# Reshaping a nanobody against an Rrf2 family regulator

A surface that mixes acidic and hydrophobic side chains poses a chemical problem: a binder must cover the greasy parts without stripping water from charges it cannot partner. The target here was such a surface, largely helical, on a bacterial Rrf2 family transcriptional regulator. All structures and binding effects below were computed, and only experiments could confirm them.

Target sequence: MLSITSQYALRALSHLARQTEGAVLGRDLAESVEIPANYLSKVLLVLRNAGLVDTTRGSGGGYRLRRPADEIRLIDVVELFEEISPGPHASLFEY

Starting nanobody: QVQLVESGGGLVQAGDSLRLSCAASGRTFSDYSMGWFRQALGKEREFVAVITPSGRITYYTDSVKGRFTISRDNAKNTVYLQMNSLKPEDTAVYYCARVRGGFPGGGITEDDADYWGQGTQVTVSS

Modelled complex:
């Protein structure tokens, strides 16, 4: 099961993939995908640093995909936002 | 039970290139992000670069972007750091580390790593 963070990332990416013109302001994106704005900004920072979105500088900023939508894979989101815990996947025996 | 062994450090001159290797043993690291950190004398260990398990996404601290390239070969359980256009400011002990999460833009610090190598010294003279 994907974490809420990964689900938010996928929602944001899907919305940006449907945009045909220009960048989307962060607050407009947050409203459209129904994600708390402060949480979305943290998700978008990770996506920007991973090279999946571009940002416009300045207050409010705008976001767009940096890569074609068909070059973005589910595994990219999983690898960015899902933590491999040393807990249950490892045996109950000692690490 | 992951052991990480760095190699390839040395003394070079400014402008030179150097390639670091990190060999993993004990268990496959193909399931984990891997990173390079460095610690200059008298400073805290700082993030340098990270690569996701698939190798599809990399992220770098600003001071090395365009000069350093992280890569991995999962068949050999090895991660590499190609360091080009070296500067005296790159002088540090370089550590390979296993990163618990894949958050390359989320402020990666040494607290995000759970296994470390012993480090390899890189010294860049002017």

Numbering runs sequentially along each chain, without an antibody scheme. Replacements were always in the binder, and each variant was built on and compared with the current lead, initially the starting design.

## 1. S54A+F103L

S54 in CDR2 hydrogen-bonded to target E79, while F103 in CDR3 rested against target L80. Predicted affinity decreased sharply, and the variant could not be placed reliably. Losing the serine hydroxyl or the aromatic ring might have been responsible.

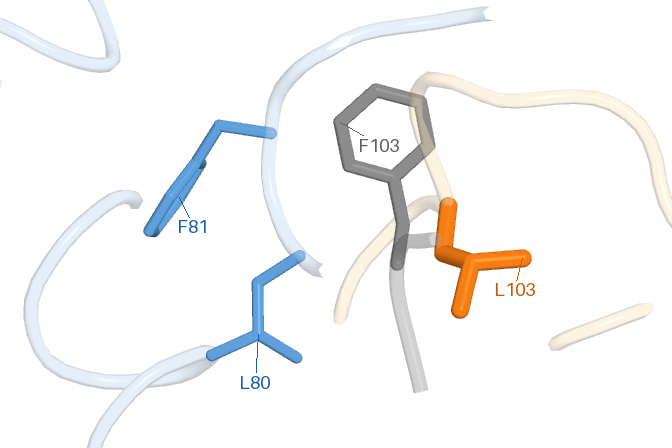
F103L overlaid on the earlier pose near target L80 and F81, with the old side chain gray, the new one orange and target residues blue. Each close-up shows one of several predicted models, with close polar atoms joined by dashes; the text goes by what most predictions agree on, which may be fewer bonds.

## 2. Y32L+T52I

Y32 in CDR1 lay against target I84, and T52 in CDR2 hydrogen-bonded to target E79. The modelled interaction became far weaker, with no dependable binding geometry. Isoleucine cannot supply threonine's hydrogen bond, although Y32L may also have contributed.

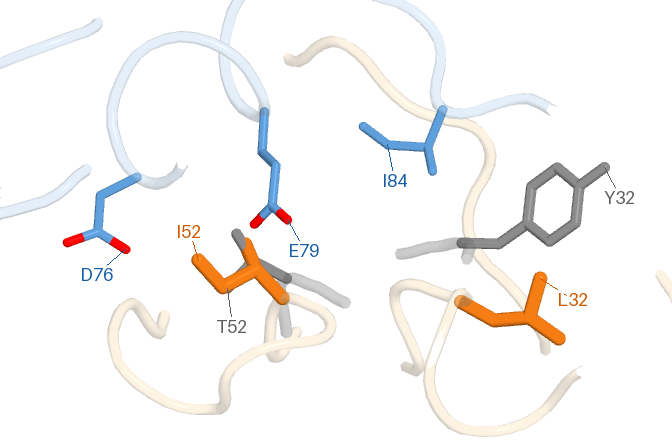
T52I and Y32L with target D76, E79 and I84.

## 3. R56K+G101D

R56 in CDR2 formed a salt bridge with target D76, hydrogen-bonded to the E71 backbone and lay along R73 despite their like charges. G101 in CDR3 grazed target E83. This variant was far inferior by the score, and its placement was uncertain. Lysine may not reproduce arginine's spread of hydrogen bonds, and aspartate may have been repelled by the acidic surroundings.

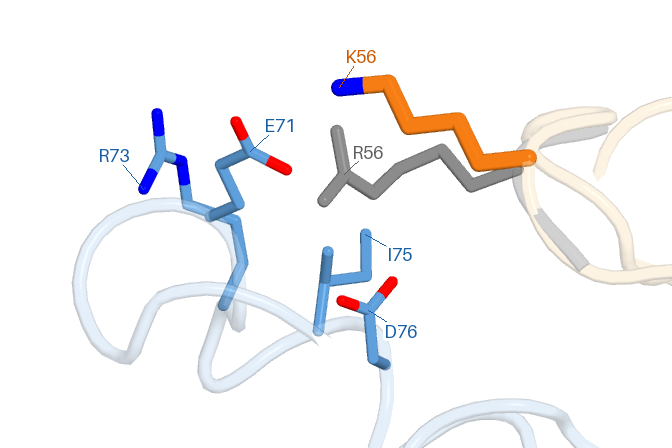
R56K overlaid on the earlier pose near target E71, R73 and D76.

## 4. G101N

The glycine beside target E83 became a neutral amide. Predicted affinity was essentially unchanged, so the starting design remained the current lead. N101 reached target I84, but binder G105 lost its backbone hydrogen bond to target N49, perhaps cancelling any gain.

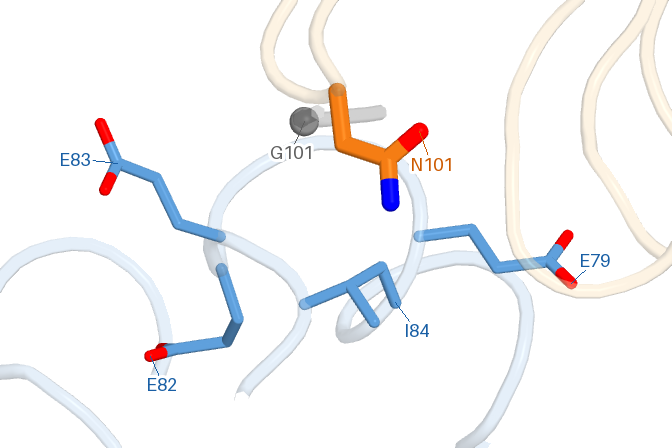
G101N with target E82, E83 and I84.

## 5. Y59M

Y59 in CDR2 leaned on target N49. With methionine, the modelled interaction grew stronger, and this variant became the current lead. M59 touched target N49, A50 and L80, suggesting that a flexible, nonpolar chain suited this patch. The pose shifted, separating binder I57 from L80 and breaking the bond from binder G105 to N49.

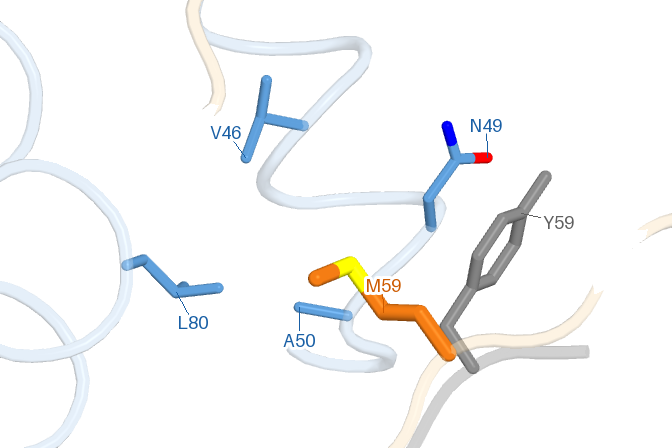
Y59M with target N49, A50 and L80.

## 6. F103A

F103 now contacted target V46 and L80 and shared a backbone hydrogen bond with L80. Predicted affinity decreased on its replacement. Alanine only brushed L80, so the ring probably both covered hydrophobic surface and positioned the backbone.

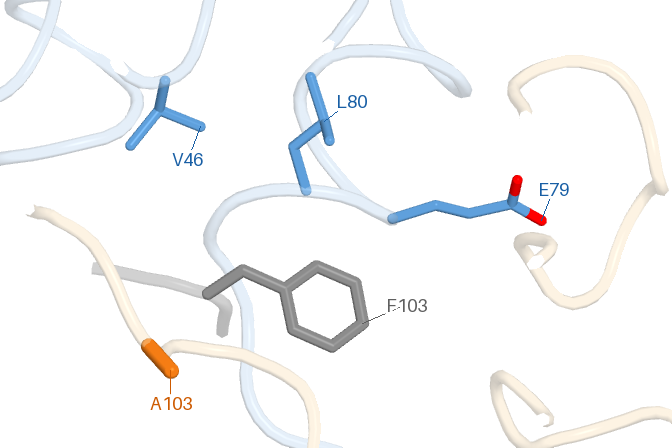
F103A with target V46 and L80.

## 7. G101N+G105F

Both CDR3 glycines made only glancing contacts, G101 with target E79 and E82 to I84, and G105 with target K42, L45 and V46. The pair proved superior by the score and was carried forward.

F105 nestled among target T5, Y39, K42, V43 and V46, while N101 remained peripheral. As the pose shifted, binder G102 gained a backbone hydrogen bond with target E82, binder D31 met target P86, and binder Y32 left I84. Since G101N alone had been neutral earlier, filling the largely hydrophobic patch with F105 was the likelier cause.

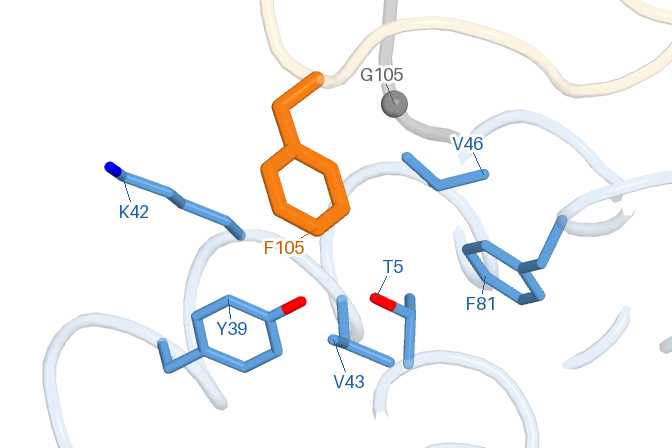
G105F with target T5, Y39, K42, V43 and V46.

## 8. D31N+F103S

D31 in CDR1 touched target P86, and F103 held target L80 through packing and a backbone hydrogen bond. The modelled interaction weakened. N31 merely skimmed target I84, S103 scarcely reached L80, and binder F105 lost target V46. This resembled F103A, though a cost from D31N could not be excluded.

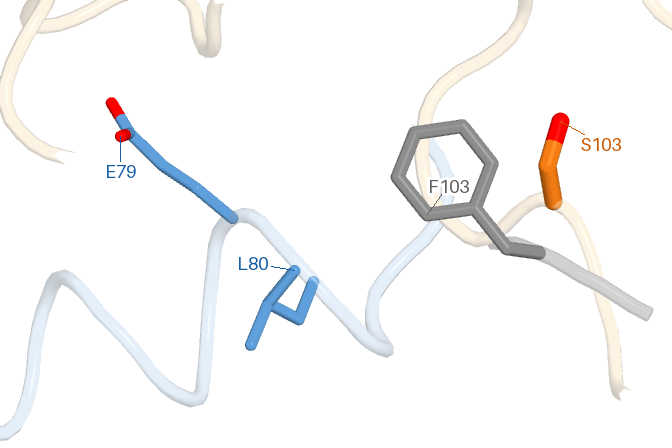
F103S with target E79 and L80.

## 9. G102F

G102 in CDR3 was hydrogen-bonded to target E82, backbone to backbone. Adding a ring decreased predicted affinity. The bond disappeared, F102 only grazed target E79 and L80, and binder D31 and M59 lost P86 and L80, respectively. The loop may have needed glycine's small size or conformational freedom.

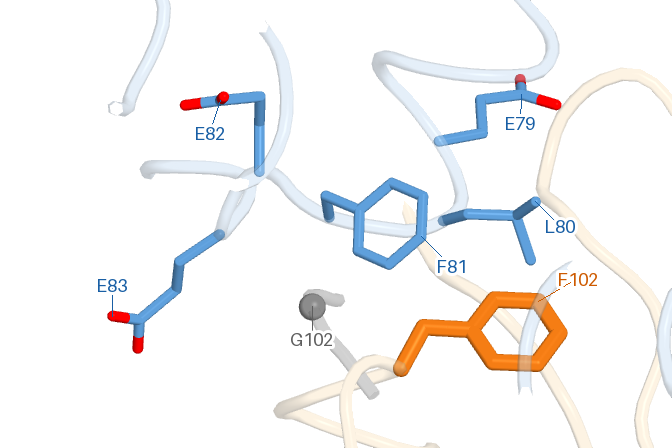
G102F with target E79, L80 and E82.

## 10. R27Y+F105L

R27 in CDR1 had no persistent target contact, whereas F105 occupied the patch around target Y39. Predicted affinity increased, and both replacements entered the current lead. Y27 also stayed clear of the target, and L105 kept target Y39, K42 and V43 while giving up T5 and V46. The contacts did not explain the gain, and neither replacement was tested alone.

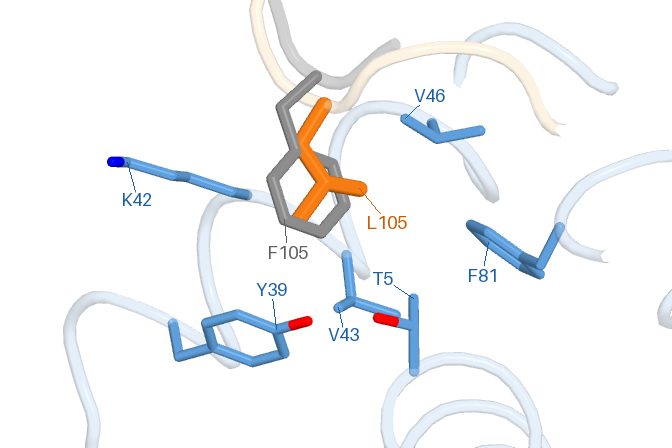
F105L with target T5, Y39, K42, V43 and V46.

## 11. N101S+L105D

N101 hovered by target E79 and E82 to I84, while L105 sat against target Y39, K42 and V43. By the score, the result was far inferior. S101 contacted target I84 and binder G106 gained a backbone hydrogen bond to target N49, but D105 left the patch and only brushed target L45. A carboxylate is costly to bury, making L105D the more plausible cause.

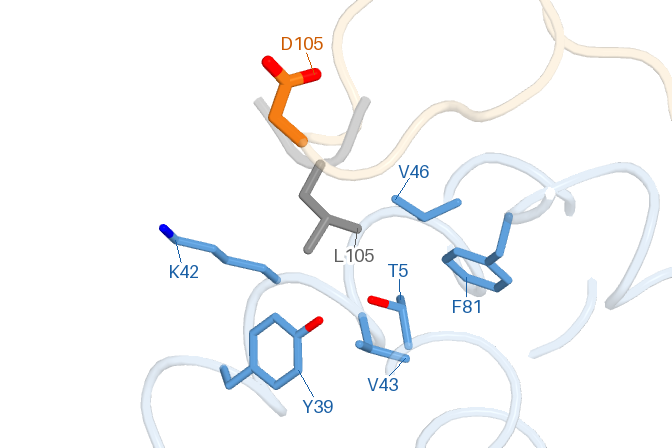
L105D with target Y39, K42 and V43.

## 12. Y32F+G102K

Y32 now rested on target P86, and G102 retained its backbone bond to target E82. The modelled interaction got weaker. F32 had no lasting contact, and K102 lay against target F81 and E83 without the E82 bond. As with G102F, a side chain may have distorted the loop, although Y32F confounded the comparison.

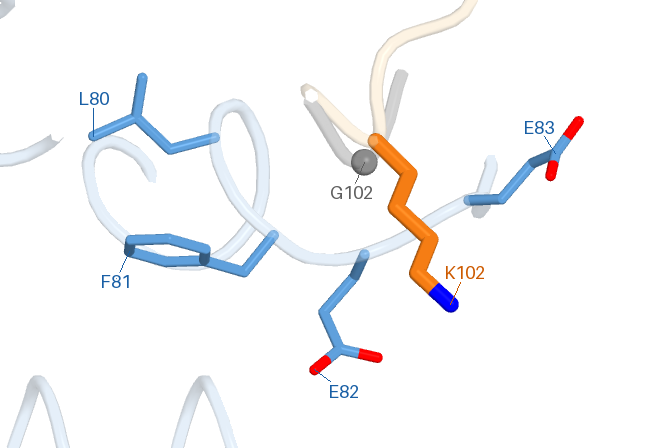
G102K with target F81, E82 and E83.

## 13. R56D

This replacement reversed the charge of the arginine that engaged target E71, R73 and D76. Predicted affinity fell steeply, and no trustworthy pose emerged. Aspartate presumably exchanged a salt bridge for repulsion from D76 and its acidic neighbours.

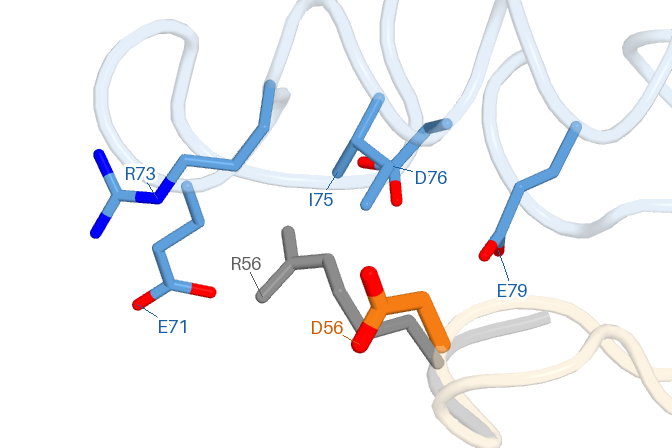
R56D overlaid on the earlier pose near target E71, R73 and D76.

## 14. S54R+R56H

S54 bonded to target E79 through backbone and side chain, near the salt bridge from R56 to target D76. The variant ranked far inferior by the score. Yet R54 formed a salt bridge with E79 and touched target I75, H56 hydrogen-bonded to target R67 and D76, and binder K65 bonded to target N49. These contacts apparently could not make up for the original CDR2 arrangement.

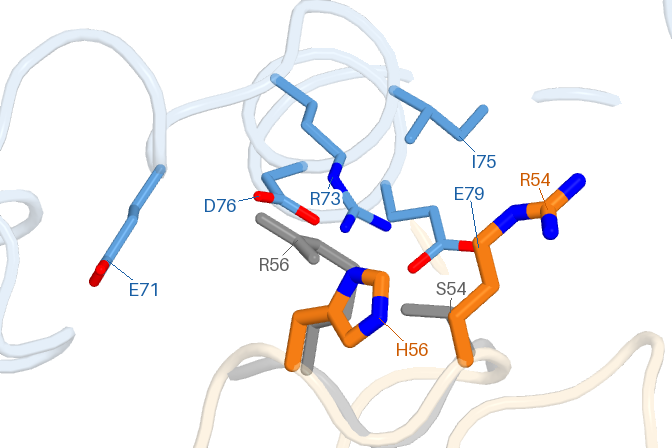
R56H and S54R with target I75, D76 and E79.

## 15. P104I

P104 in CDR3 made only light contact with target V46. The modelled interaction nevertheless became much weaker, and I104 found no stable partner. So small a contact hardly explained the loss; proline's rigid backbone may have oriented the neighbouring F103 and L105.

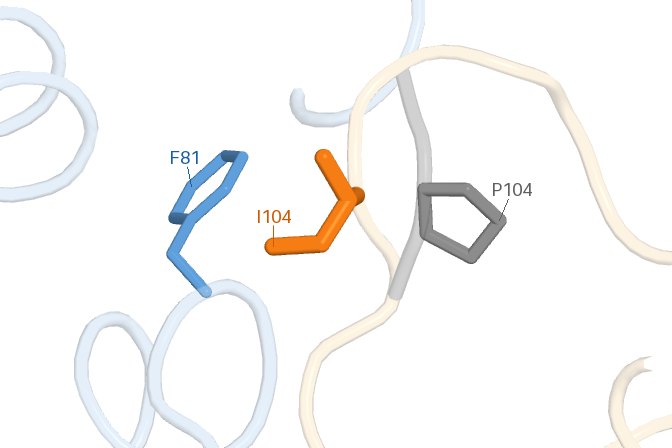
P104I with target F81.

## 16. R56Y

Tyrosine replaced the arginine that paired with target D76 and bonded to the E71 backbone. A large decrease in predicted affinity followed. Y56 kept the E71 bond, added a backbone bond to target R67 and lay against R67, E71, R73 and D76, but could form no salt bridge. Charge probably mattered, and the lysine variant hinted that arginine's shape did too.

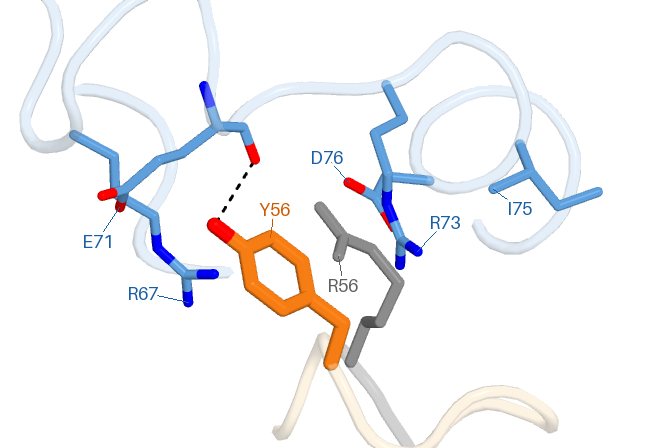
R56Y with target R67, E71, R73 and D76.

## 17. M59Y

M59, which touched target N49, A50 and L80, reverted to tyrosine. The modelled interaction was far weaker. Y59 contacted target V46, N49 and A50, and both it and binder K65 hydrogen-bonded to N49, but position 59 no longer reached L80. As in variant 5, nonpolar contact with L80 appeared more valuable than bonding to N49.

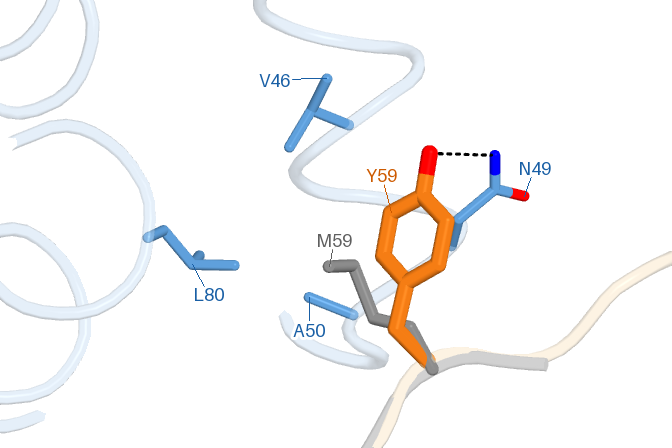
M59Y with target V46, N49, A50 and L80.

## What this target wants from a binder

The best design was variant 10, far superior to the start by the score and with a confidently modelled interface. It carried R27Y+Y59M+G101N+G105L.

Final sequence: QVQLVESGGGLVQAGDSLRLSCAASGYTFSDYSMGWFRQALGKEREFVAVITPSGRITMYTDSVKGRFTISRDNAKNTVYLQMNSLKPEDTAVYYCARVRNGFPLGGITEDDADYWGQGTQVTVSS

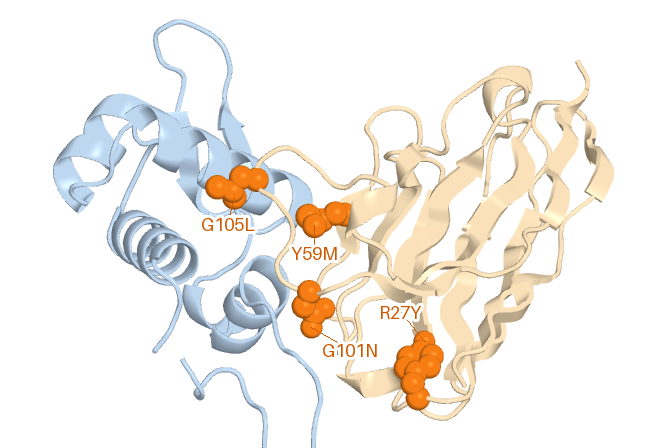
The final complex, with the target pale blue, the binder pale orange and side chains that differ from the start as orange spheres.

The predictions favored a polar anchor in CDR2: arginine at 56 for target D76 and the E71 backbone, with the small hydroxyl residues T52 and S54 at target E79. The support for those two came only from paired replacements.

Beside that anchor, they favored hydrophobic coverage: methionine at 59 and phenylalanine at 103 around target L80, and leucine or phenylalanine at 105 against target Y39, K42 and V43. G102, bonded to the target E82 backbone, and P104 seemed to maintain the shape of CDR3. Y27 and N101 had no demonstrated benefit of their own.

The predictions argued against replacing R56 or P104, shrinking F103, adding bulk at 102, restoring tyrosine at 59 and, less directly, putting an acid at 105. New hydrogen bonds or salt bridges did not rescue variants that gave up these features.